# Side-chain substitutions in a minibinder against an ascorbate-specific enzyme IIB

Target, the ascorbate-specific phosphotransferase enzyme IIB component from Bacillota: MNIMTVCGMGMGSSLILKMNVDDILKKNGIKADVEACDLGSVNGKATDLVITTYELKSQIEDKGFNVVYVHNVVDKKSIEEIVLEAINNLNK

Starting minibinder, 94 residues: GKRVLYYEIIYADDNEYVMFRSAEENGKTYLEKFVNNKLVERKEVKSVYEAERYGKREMKRQFGEWFSKFPPDKPYYVYDGIFFYNSMREVEVQ

Predicted structure:
């Protein structure tokens, strides 16, 4: 399973989100590869899930990815709920 | 697509995320401050380089204990549960 974190034109917030998602996956015994990307780098990449923020909705929603949105890249509890639901939906 | 100069500087811990970012758009440059992914300040500046100077000064003022511990030659690092990121680069916009 491949996951991309995308949080804007820069890499900083994407890396924070990747780190939190990696921690969540480890805590829950889930194997997935998480790549942090900036928005300019996502075209042409294949991935099972994009995790992003609502700020990027208009710029990401039409690119053909499976996308879930988080409100705050440091809110680990909220991110965990969203990510685990998204992964469960992919396994159905 | 157009390539523009983009700056961001970030402090993050388990509870707080503070970012300053800047890019030139349509002949004007803005500095934007975010706290926990919400825009809290936006102002026009003369250049992305002026935004970088302001962002570094504000991060040092607010998080000086942590800012002084980060190596200046790395774009990001984690130290004692603190994430710090500081980057200036060209990016593509649509």
């Amino acid at each position: 399973m491949n996951i991309m974190t995308v949080c804007g034109m820069g890499m900083g917030s994407s890396l924070i989100l990747k780190m939190n998602v990696d921690d969540i996956l480890k805590k829950n015994g889930i194997k997935a590869d998480v790549e942090a990307c900036d928005l300019g780098s996502v075209n042409g990449k294949a991935t099972d899930l994009v995790i992003t923020t609502y700020e990027l909705k208009s710029q990401i929603e039409d690119k053909g990815f499976n996308v879930v949105y988080v409100h705050n890249v440091v809110d680990k509890k909220s991110i965990e709920e969203i990510v685990l639901e998204a992964i469960n939906n992919l396994n159905k | 697509g157009k390539r523009v100069l983009y700056y961001e500087i970030i402090y993050a811990d388990d509870n707080e995320y503070v970012m300053f970012r800047s890019a030139e758009e349509n002949g004007k440059t803005y500095l934007e401050k975010f706290v926990n992914n919400k825009l809290v300040e936006r102002k026009e500046v003369k250049s992305v380089y002026e935004a970088e100077r302001y962002g570094k000064r504000e991060m040092k003022r607010q998080f000086g204990e942590w800012f002084s511990k980060f190596p200046p030659d790395k774009p990001y690092y984690v130290y004692d549960g603190i994430f710090f990121y500081n980057s200036m680069r060209e990016v593509e916009v649509q």

The site on the target is largely nonpolar. A loop bearing Met9 and Gly10 leads into a helix that presents Met11, Gly12, Ser13, Leu15, Ile16 and Met19. A second target loop offers Asn72, Val73 and Val74, while Asp38, Glu55 and Lys76 supply charges. The binder meets this surface with its β-strands and their loops.

All structures here are computed, as is every judgment of whether a substitution strengthens, weakens or maintains binding; nothing is measured. Each candidate is made from, and compared with, the parent sequence, meaning the best design so far. Substituted residues always belong to the binder.

## The target helix and the neighboring valines

Phe83→Leu/Tyr85→Gln replaces two aromatic residues on strand 6. Phe83 lies against target Leu15, Ile16 and Met19, and Tyr85 covers target Met11, Gly12 and Leu15. The candidate ranks far below the starting design. It cannot be placed reliably on the target, perhaps because a smaller aliphatic group and a polar amide cover the helix less well than two rings.

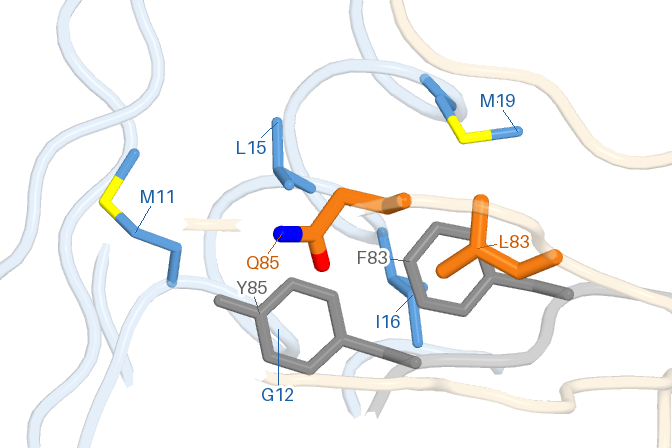
Phe83→Leu/Tyr85→Gln, with old side chains in gray, new ones in orange, and target Met11, Gly12, Leu15, Ile16 and Met19 in blue. Throughout, dashed lines are the polar contacts of just the one model drawn; a bond that most other predictions lack is treated as absent in the text.

On strand 2, Tyr17→Ile changes a residue that hydrogen-bonds to target Ser13 and rests on target Ile16, Val73 and Val74. This candidate ranks higher and becomes the parent sequence. Ile17 keeps only the contacts with the two valines. A compact, branched hydrocarbon may fit them better, and the hydrogen bond appears dispensable.

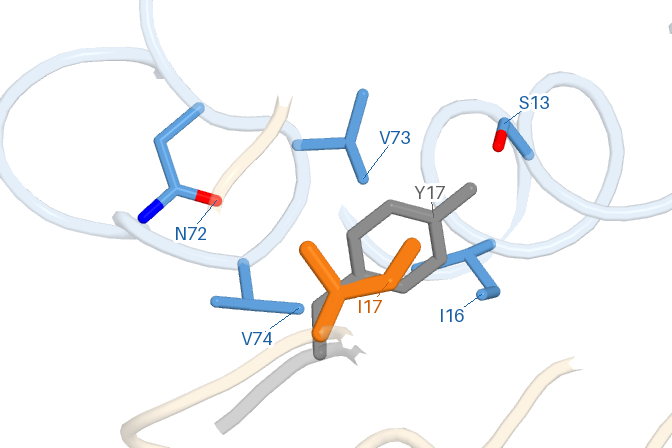
Tyr17→Ile beside target Ser13, Ile16, Val73 and Val74.

## The glycine- and methionine-rich stretch

Leu5→Glu/Val93→Ile alters a strand 1 residue with no stable target contact and a strand 6 residue that touches target Met9. The pair scores far below the parent sequence, and no dependable complex emerges. Glutamate might disturb the binder's fold, or isoleucine might crowd the methionine; the two effects cannot be separated.

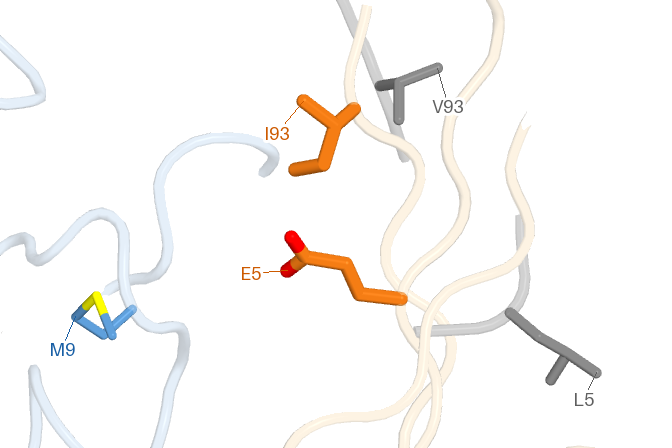
Leu5→Glu/Val93→Ile with target Met9.

Tyr85→Ile, made alone, exchanges the ring over target Met11, Gly12 and Leu15 for a branched chain. It ranks far worse, leaving the binder's placement uncertain. Hydrophobicity alone seems insufficient here. Glycine leaves the helix backbone exposed, and a flat ring is probably well shaped to cover it.

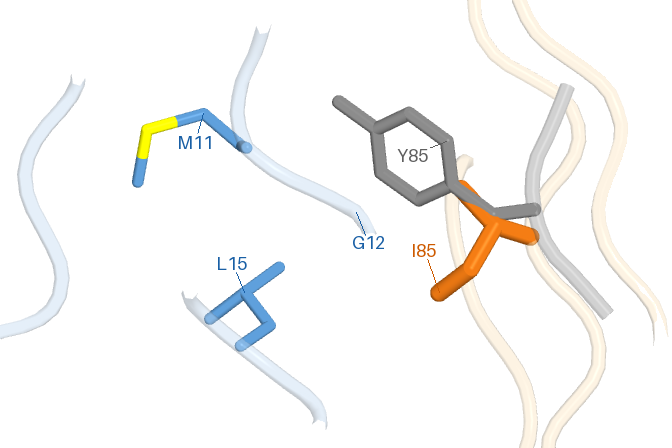
Tyr85→Ile near target Met11, Gly12 and Leu15.

Tyr6→Asn shortens the strand 1 side chain that lies over target Met9 and Gly10. The result ranks much lower. Asn6 makes no lasting contact, and although binder Arg89 now meets target Met11, other contacts disappear: binder Ile17 leaves target Val74, and binder Arg21 and Phe34 both leave target Glu55. The ring may therefore help seat the whole sheet.

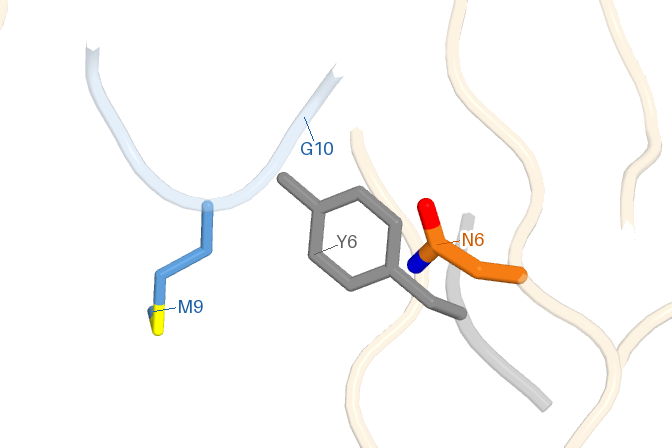
Tyr6→Asn next to target Met9 and Gly10.

## Around the target's Asn72–Val74 loop

Asn15→Asp/Asn37→Gly changes two loop residues. Asn15 only grazes target Val74, whereas Asn37 rests against target Asn72 and hydrogen-bonds to the backbone of target Val73. The candidate scores far below the parent sequence. Neither new residue holds a contact. Binder Ile17 trades target Val73 for Ile16, binder Asn36 loses target Asn72, and binder Phe34 loses target Glu55. Removing the Asn37 amide plausibly releases an anchor, though the new charge at position 15 may contribute.

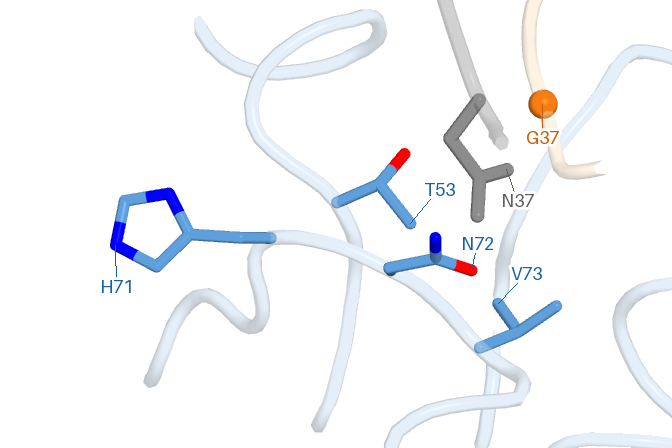
Asn37→Gly with target Thr53, His71, Asn72 and Val73.

Ile17→Tyr/Val91→Ile restores tyrosine where isoleucine touches target Val73 and Val74, and enlarges a strand 6 neighbor of target Met9. Together they rank far lower. Tyr17 recovers its original contacts, including the hydrogen bond, and Ile91 still meets the methionine, but binder Phe34 and Asn36 part from target Glu55 and Asn72, respectively. The earlier preference for Ile17 probably explains some of the drop, and extra bulk at position 91 may add to it.

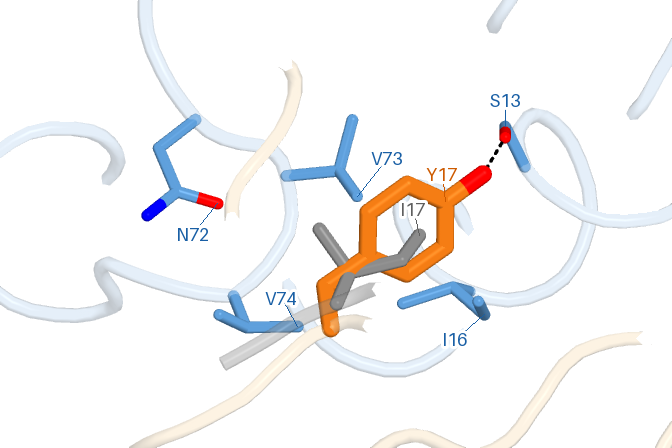
Ile17→Tyr among target Ser13, Ile16, Val73 and Val74.

Glu16→Gln/Met19→Lys makes strand 2 more positive. Binder Glu16 brushes target Val74, and binder Met19 brushes target Ser13. This candidate ranks worse. Gln16 keeps its marginal contact, and Lys19 just reaches target Cys7 and Ser13. Binder Ile17 exchanges target Val74 for Ile16, while binder Asn37 stops resting on target Asn72. One possible cost is a lysine partly withdrawn from water without an acidic partner.

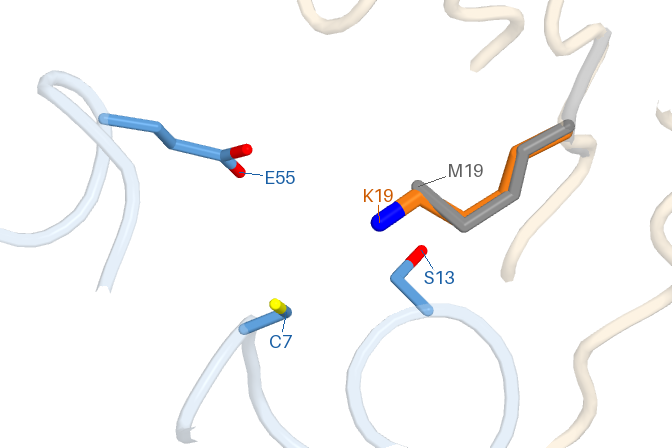
Binder Met19→Lys near target Cys7, Ser13 and Glu55.

Asp13→Phe/Asn15→Val puts nonpolar groups at two positions, on strand 1 and the following loop, that only skim target Val74. The design ranks much worse and yields no trustworthy bound arrangement. Aspartate and asparagine often support turns, so the damage may lie in the binder's own shape.

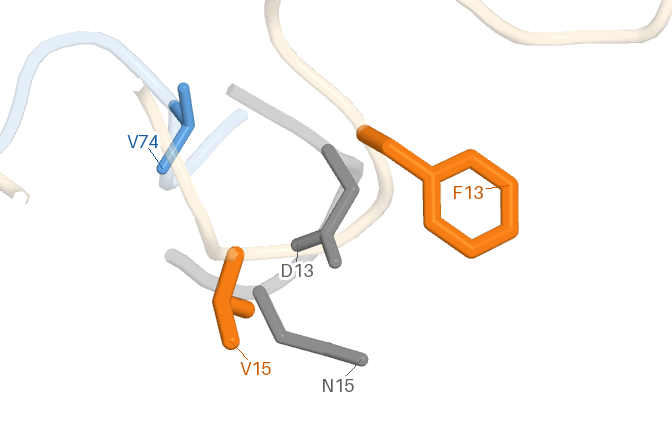
Asp13→Phe/Asn15→Val beside target Val74.

Val35→Glu/Asn37→Asp introduces two acids. Val35, on strand 3, has no regular target partner, while Asn37 holds target Asn72 and the Val73 backbone. The candidate scores below the parent sequence. Asp37 preserves both interactions and also presses against target Val73, but binder Asn36 loses target Asn72. These small changes explain little; the added charge or the loss of a strand-favoring valine may matter more.

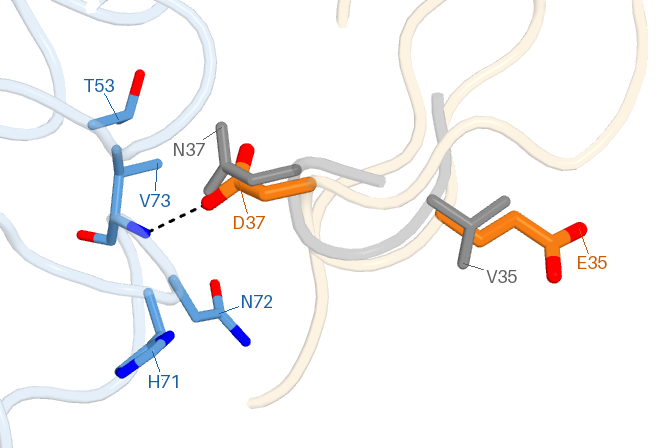
Val35→Glu/Asn37→Asp with target His71, Asn72 and Val73.

## Along the helix face

Phe83→Trp enlarges the ring that sits on target Leu15, Ile16 and Met19. It ranks far lower. The binder shifts, bringing Trp83 against target Met19, Asn20 and Lys76. Binder Tyr6 loses target Met9 and Gly10, binder Met19 and Asn37 move onto target Met9, and the salt bridge from binder Asp14 to target Lys76 breaks. The indole is probably too large for the original seat.

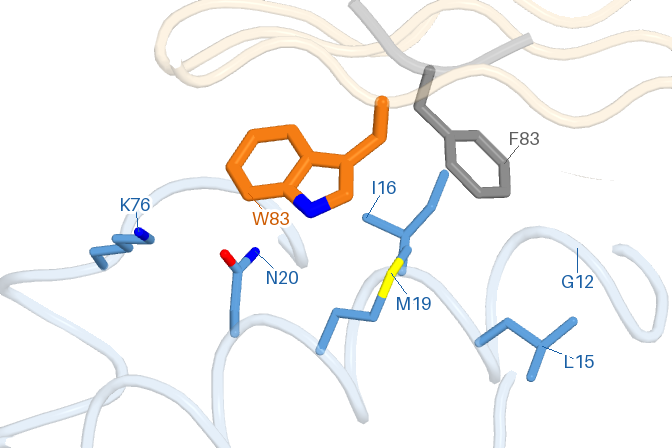
Phe83→Trp with target Leu15, Ile16, Met19, Asn20 and Lys76.

Phe83→Glu/Glu92→Asp puts an acid in place of that same helix-contacting ring and shortens a strand 6 residue that scarcely reaches target Gly40. This pair scores far below the parent sequence, with no credible docking. A carboxylate facing a nonpolar patch is the likelier cause, although it is not tested alone.

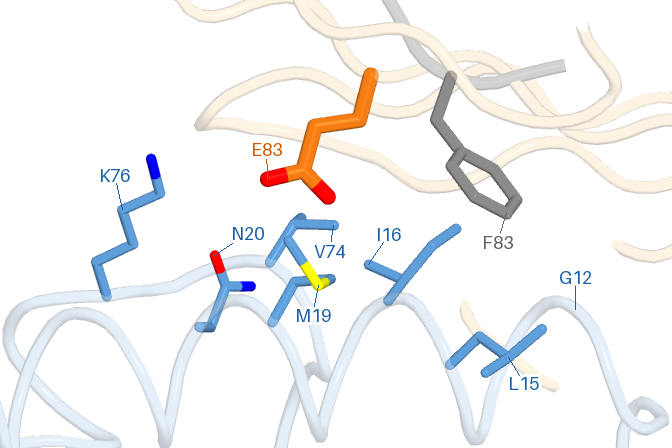
Phe83→Glu near target Leu15, Ile16 and Met19.

Ile17→Met/Tyr85→Val changes both the contact with target Val73 and Val74 and the ring over target Met11, Gly12 and Leu15. The candidate ranks lower. Met17 retains only target Val73, and Val85 only target Gly12, suggesting thinner packing at both sites. The contacts do not explain why this pair suffers less than Tyr85→Ile alone.

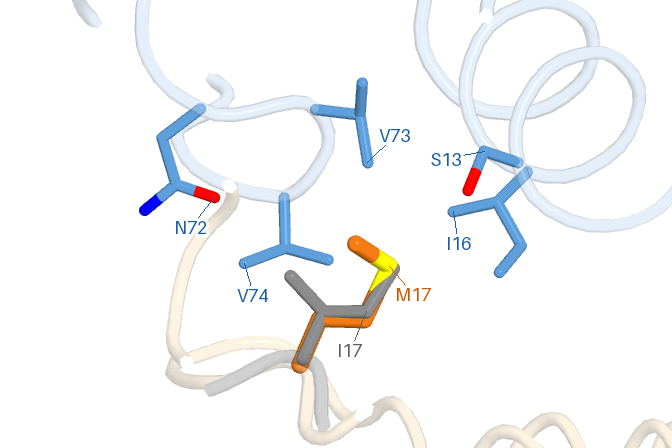
Ile17→Met beside target Ser13, Ile16, Val73 and Val74.

Ile10→Tyr/Gln94→Asn enlarges a strand 1 residue lying on target Gly12 and shortens the terminal residue, which hydrogen-bonds to target Asn43. It ranks far worse than the parent sequence, and the complex is poorly defined. Tyrosine may need more room than the close approach to the helix allows, though the shorter amide could also lose its partner.

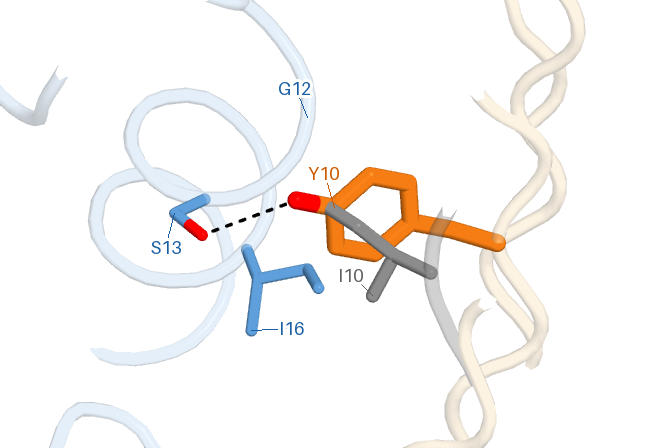
Ile10→Tyr with target Gly12, Ser13 and Ile16.

Asn36→Gln/Tyr85→Glu lengthens a loop residue that touches and hydrogen-bonds to target Asn72, and replaces the ring on target Met11, Gly12 and Leu15 with an acid. The candidate ranks much lower. No reliable binding geometry is predicted. This fits a preference for a ring at position 85, but Gln36 may share responsibility.

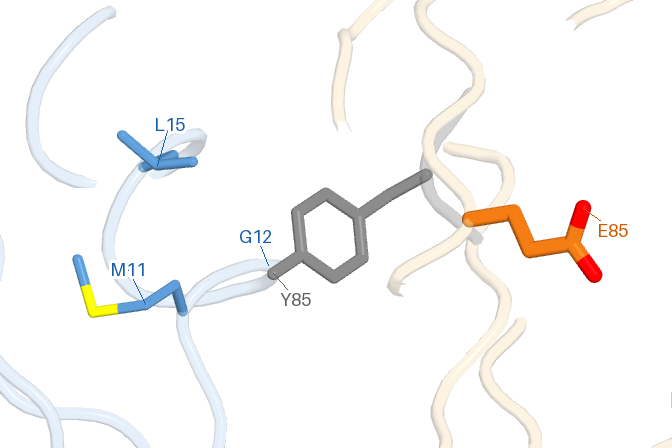
Tyr85→Glu, laid onto the parent sequence's pose, with target Met11, Gly12 and Leu15.

Phe83→Ile keeps a hydrocarbon at the position contacting target Leu15, Ile16 and Met19. It scores far below the parent sequence and has no well-supported position on the target. With both isoleucine and tryptophan disfavored as single substitutions, the patch appears to select for phenylalanine's size and shape.

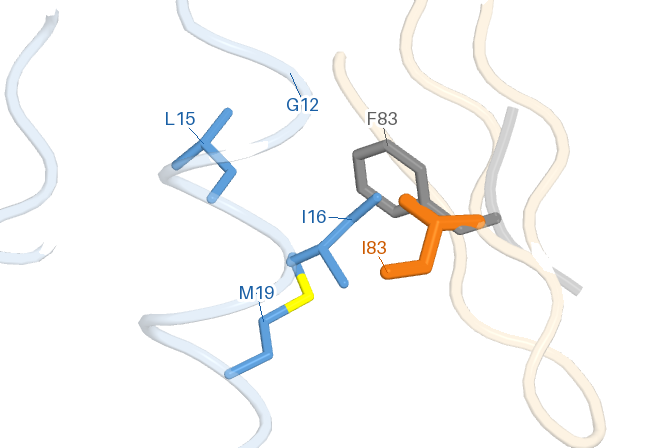
Phe83→Ile beside target Gly12, Leu15, Ile16 and Met19.

Ile10→Val/Ile17→Tyr trims the residue on target Gly12 and returns tyrosine to the position touching target Val73 and Val74. The combination ranks far worse. Val10 only grazes target Gly12 and Ile16, and Tyr17 meets target Ser13, Ile16 and Val73. Binder Asn37 gains a hydrogen bond to the target His71 backbone, but binder Arg21 and Phe34 lose target Glu55, and binder Asn36 loses target Asn72. The Phe34 and Asn36 losses accompany both tyrosine reversions, hinting that the ring alters how that side of the binder sits.

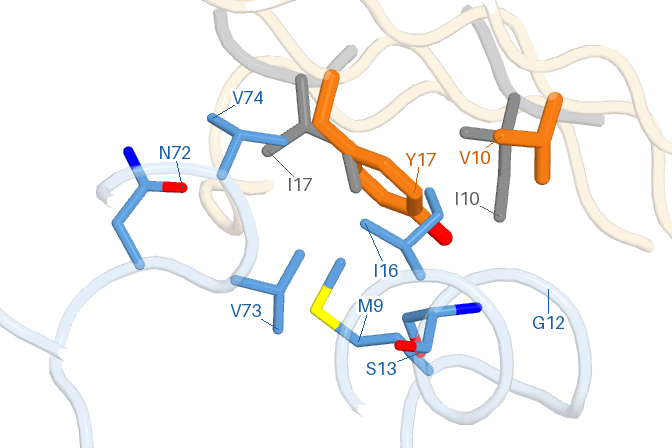
Ile10→Val/Ile17→Tyr with target Gly12, Ser13, Ile16, Val73 and Val74.

## The rim near target Gly40

Ile82→Lys/Glu92→Leu changes two strand 6 residues. Ile82 has no consistent target contact, and Glu92 lightly touches target Gly40. The candidate scores above the parent sequence, and both substitutions are kept. Lys82 likewise lacks a steady partner and Leu92 still only brushes the glycine, so the contacts do not account for the gain. Lysine may suit an exposed position, or removing an acid may ease repulsion from target Asp38, but neither substitution can be credited alone.

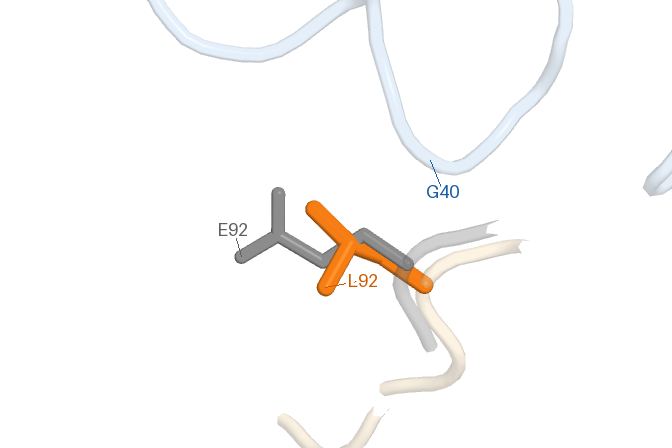
Glu92→Leu beside target Gly40.

## The whole interface

The best design carries Tyr17→Ile/Ile82→Lys/Glu92→Leu. It ranks far higher than the starting design, and its interface is predicted with confidence.

Final sequence: GKRVLYYEIIYADDNEIVMFRSAEENGKTYLEKFVNNKLVERKEVKSVYEAERYGKREMKRQFGEWFSKFPPDKPYYVYDGKFFYNSMREVLVQ

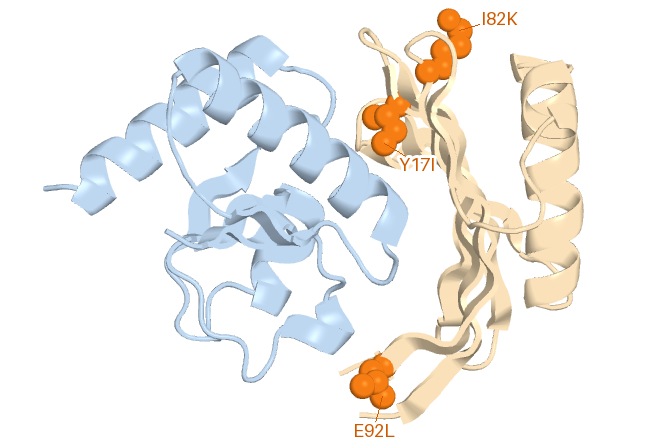
The final complex, with the target in pale blue, the binder in pale orange, and the side chains changed by Tyr17→Ile/Ile82→Lys/Glu92→Leu as orange spheres.

The predictions favor a closely fitted nonpolar sheet with three aromatic residues, each supported by single substitutions: Phe83 on target Leu15, Ile16 and Met19; Tyr85 on target Met11 and Gly12; and Tyr6 on target Met9 and Gly10. Against target Val73 and Val74, they prefer compact Ile17 to tyrosine. Other branched residues complete the modelled surface, though their roles are not isolated: Ile10 on target Gly12, Val78 on target Met19, and Val91 and Val93 on target Met9.

Around this center, the favored design keeps salt bridges from binder Asp14, Arg21 and Arg89 to target Lys76, Glu55 and Asp38, respectively. Binder Glu8, Asn37 and Arg89 hydrogen-bond to the target backbone at Gly12, Val73 and Met9. Binder Phe34 and Asn36 rest on target Glu55 and Asn72, and Lys82 and Leu92 are favored as a pair.

For predicted binding, the clearest things to avoid are smaller nonaromatic replacements for the three rings and a larger ring at position 83. Paired substitutions also argue, less directly, against resizing Ile10, replacing the loop asparagines, or placing charges at binder positions 5, 19 and 35.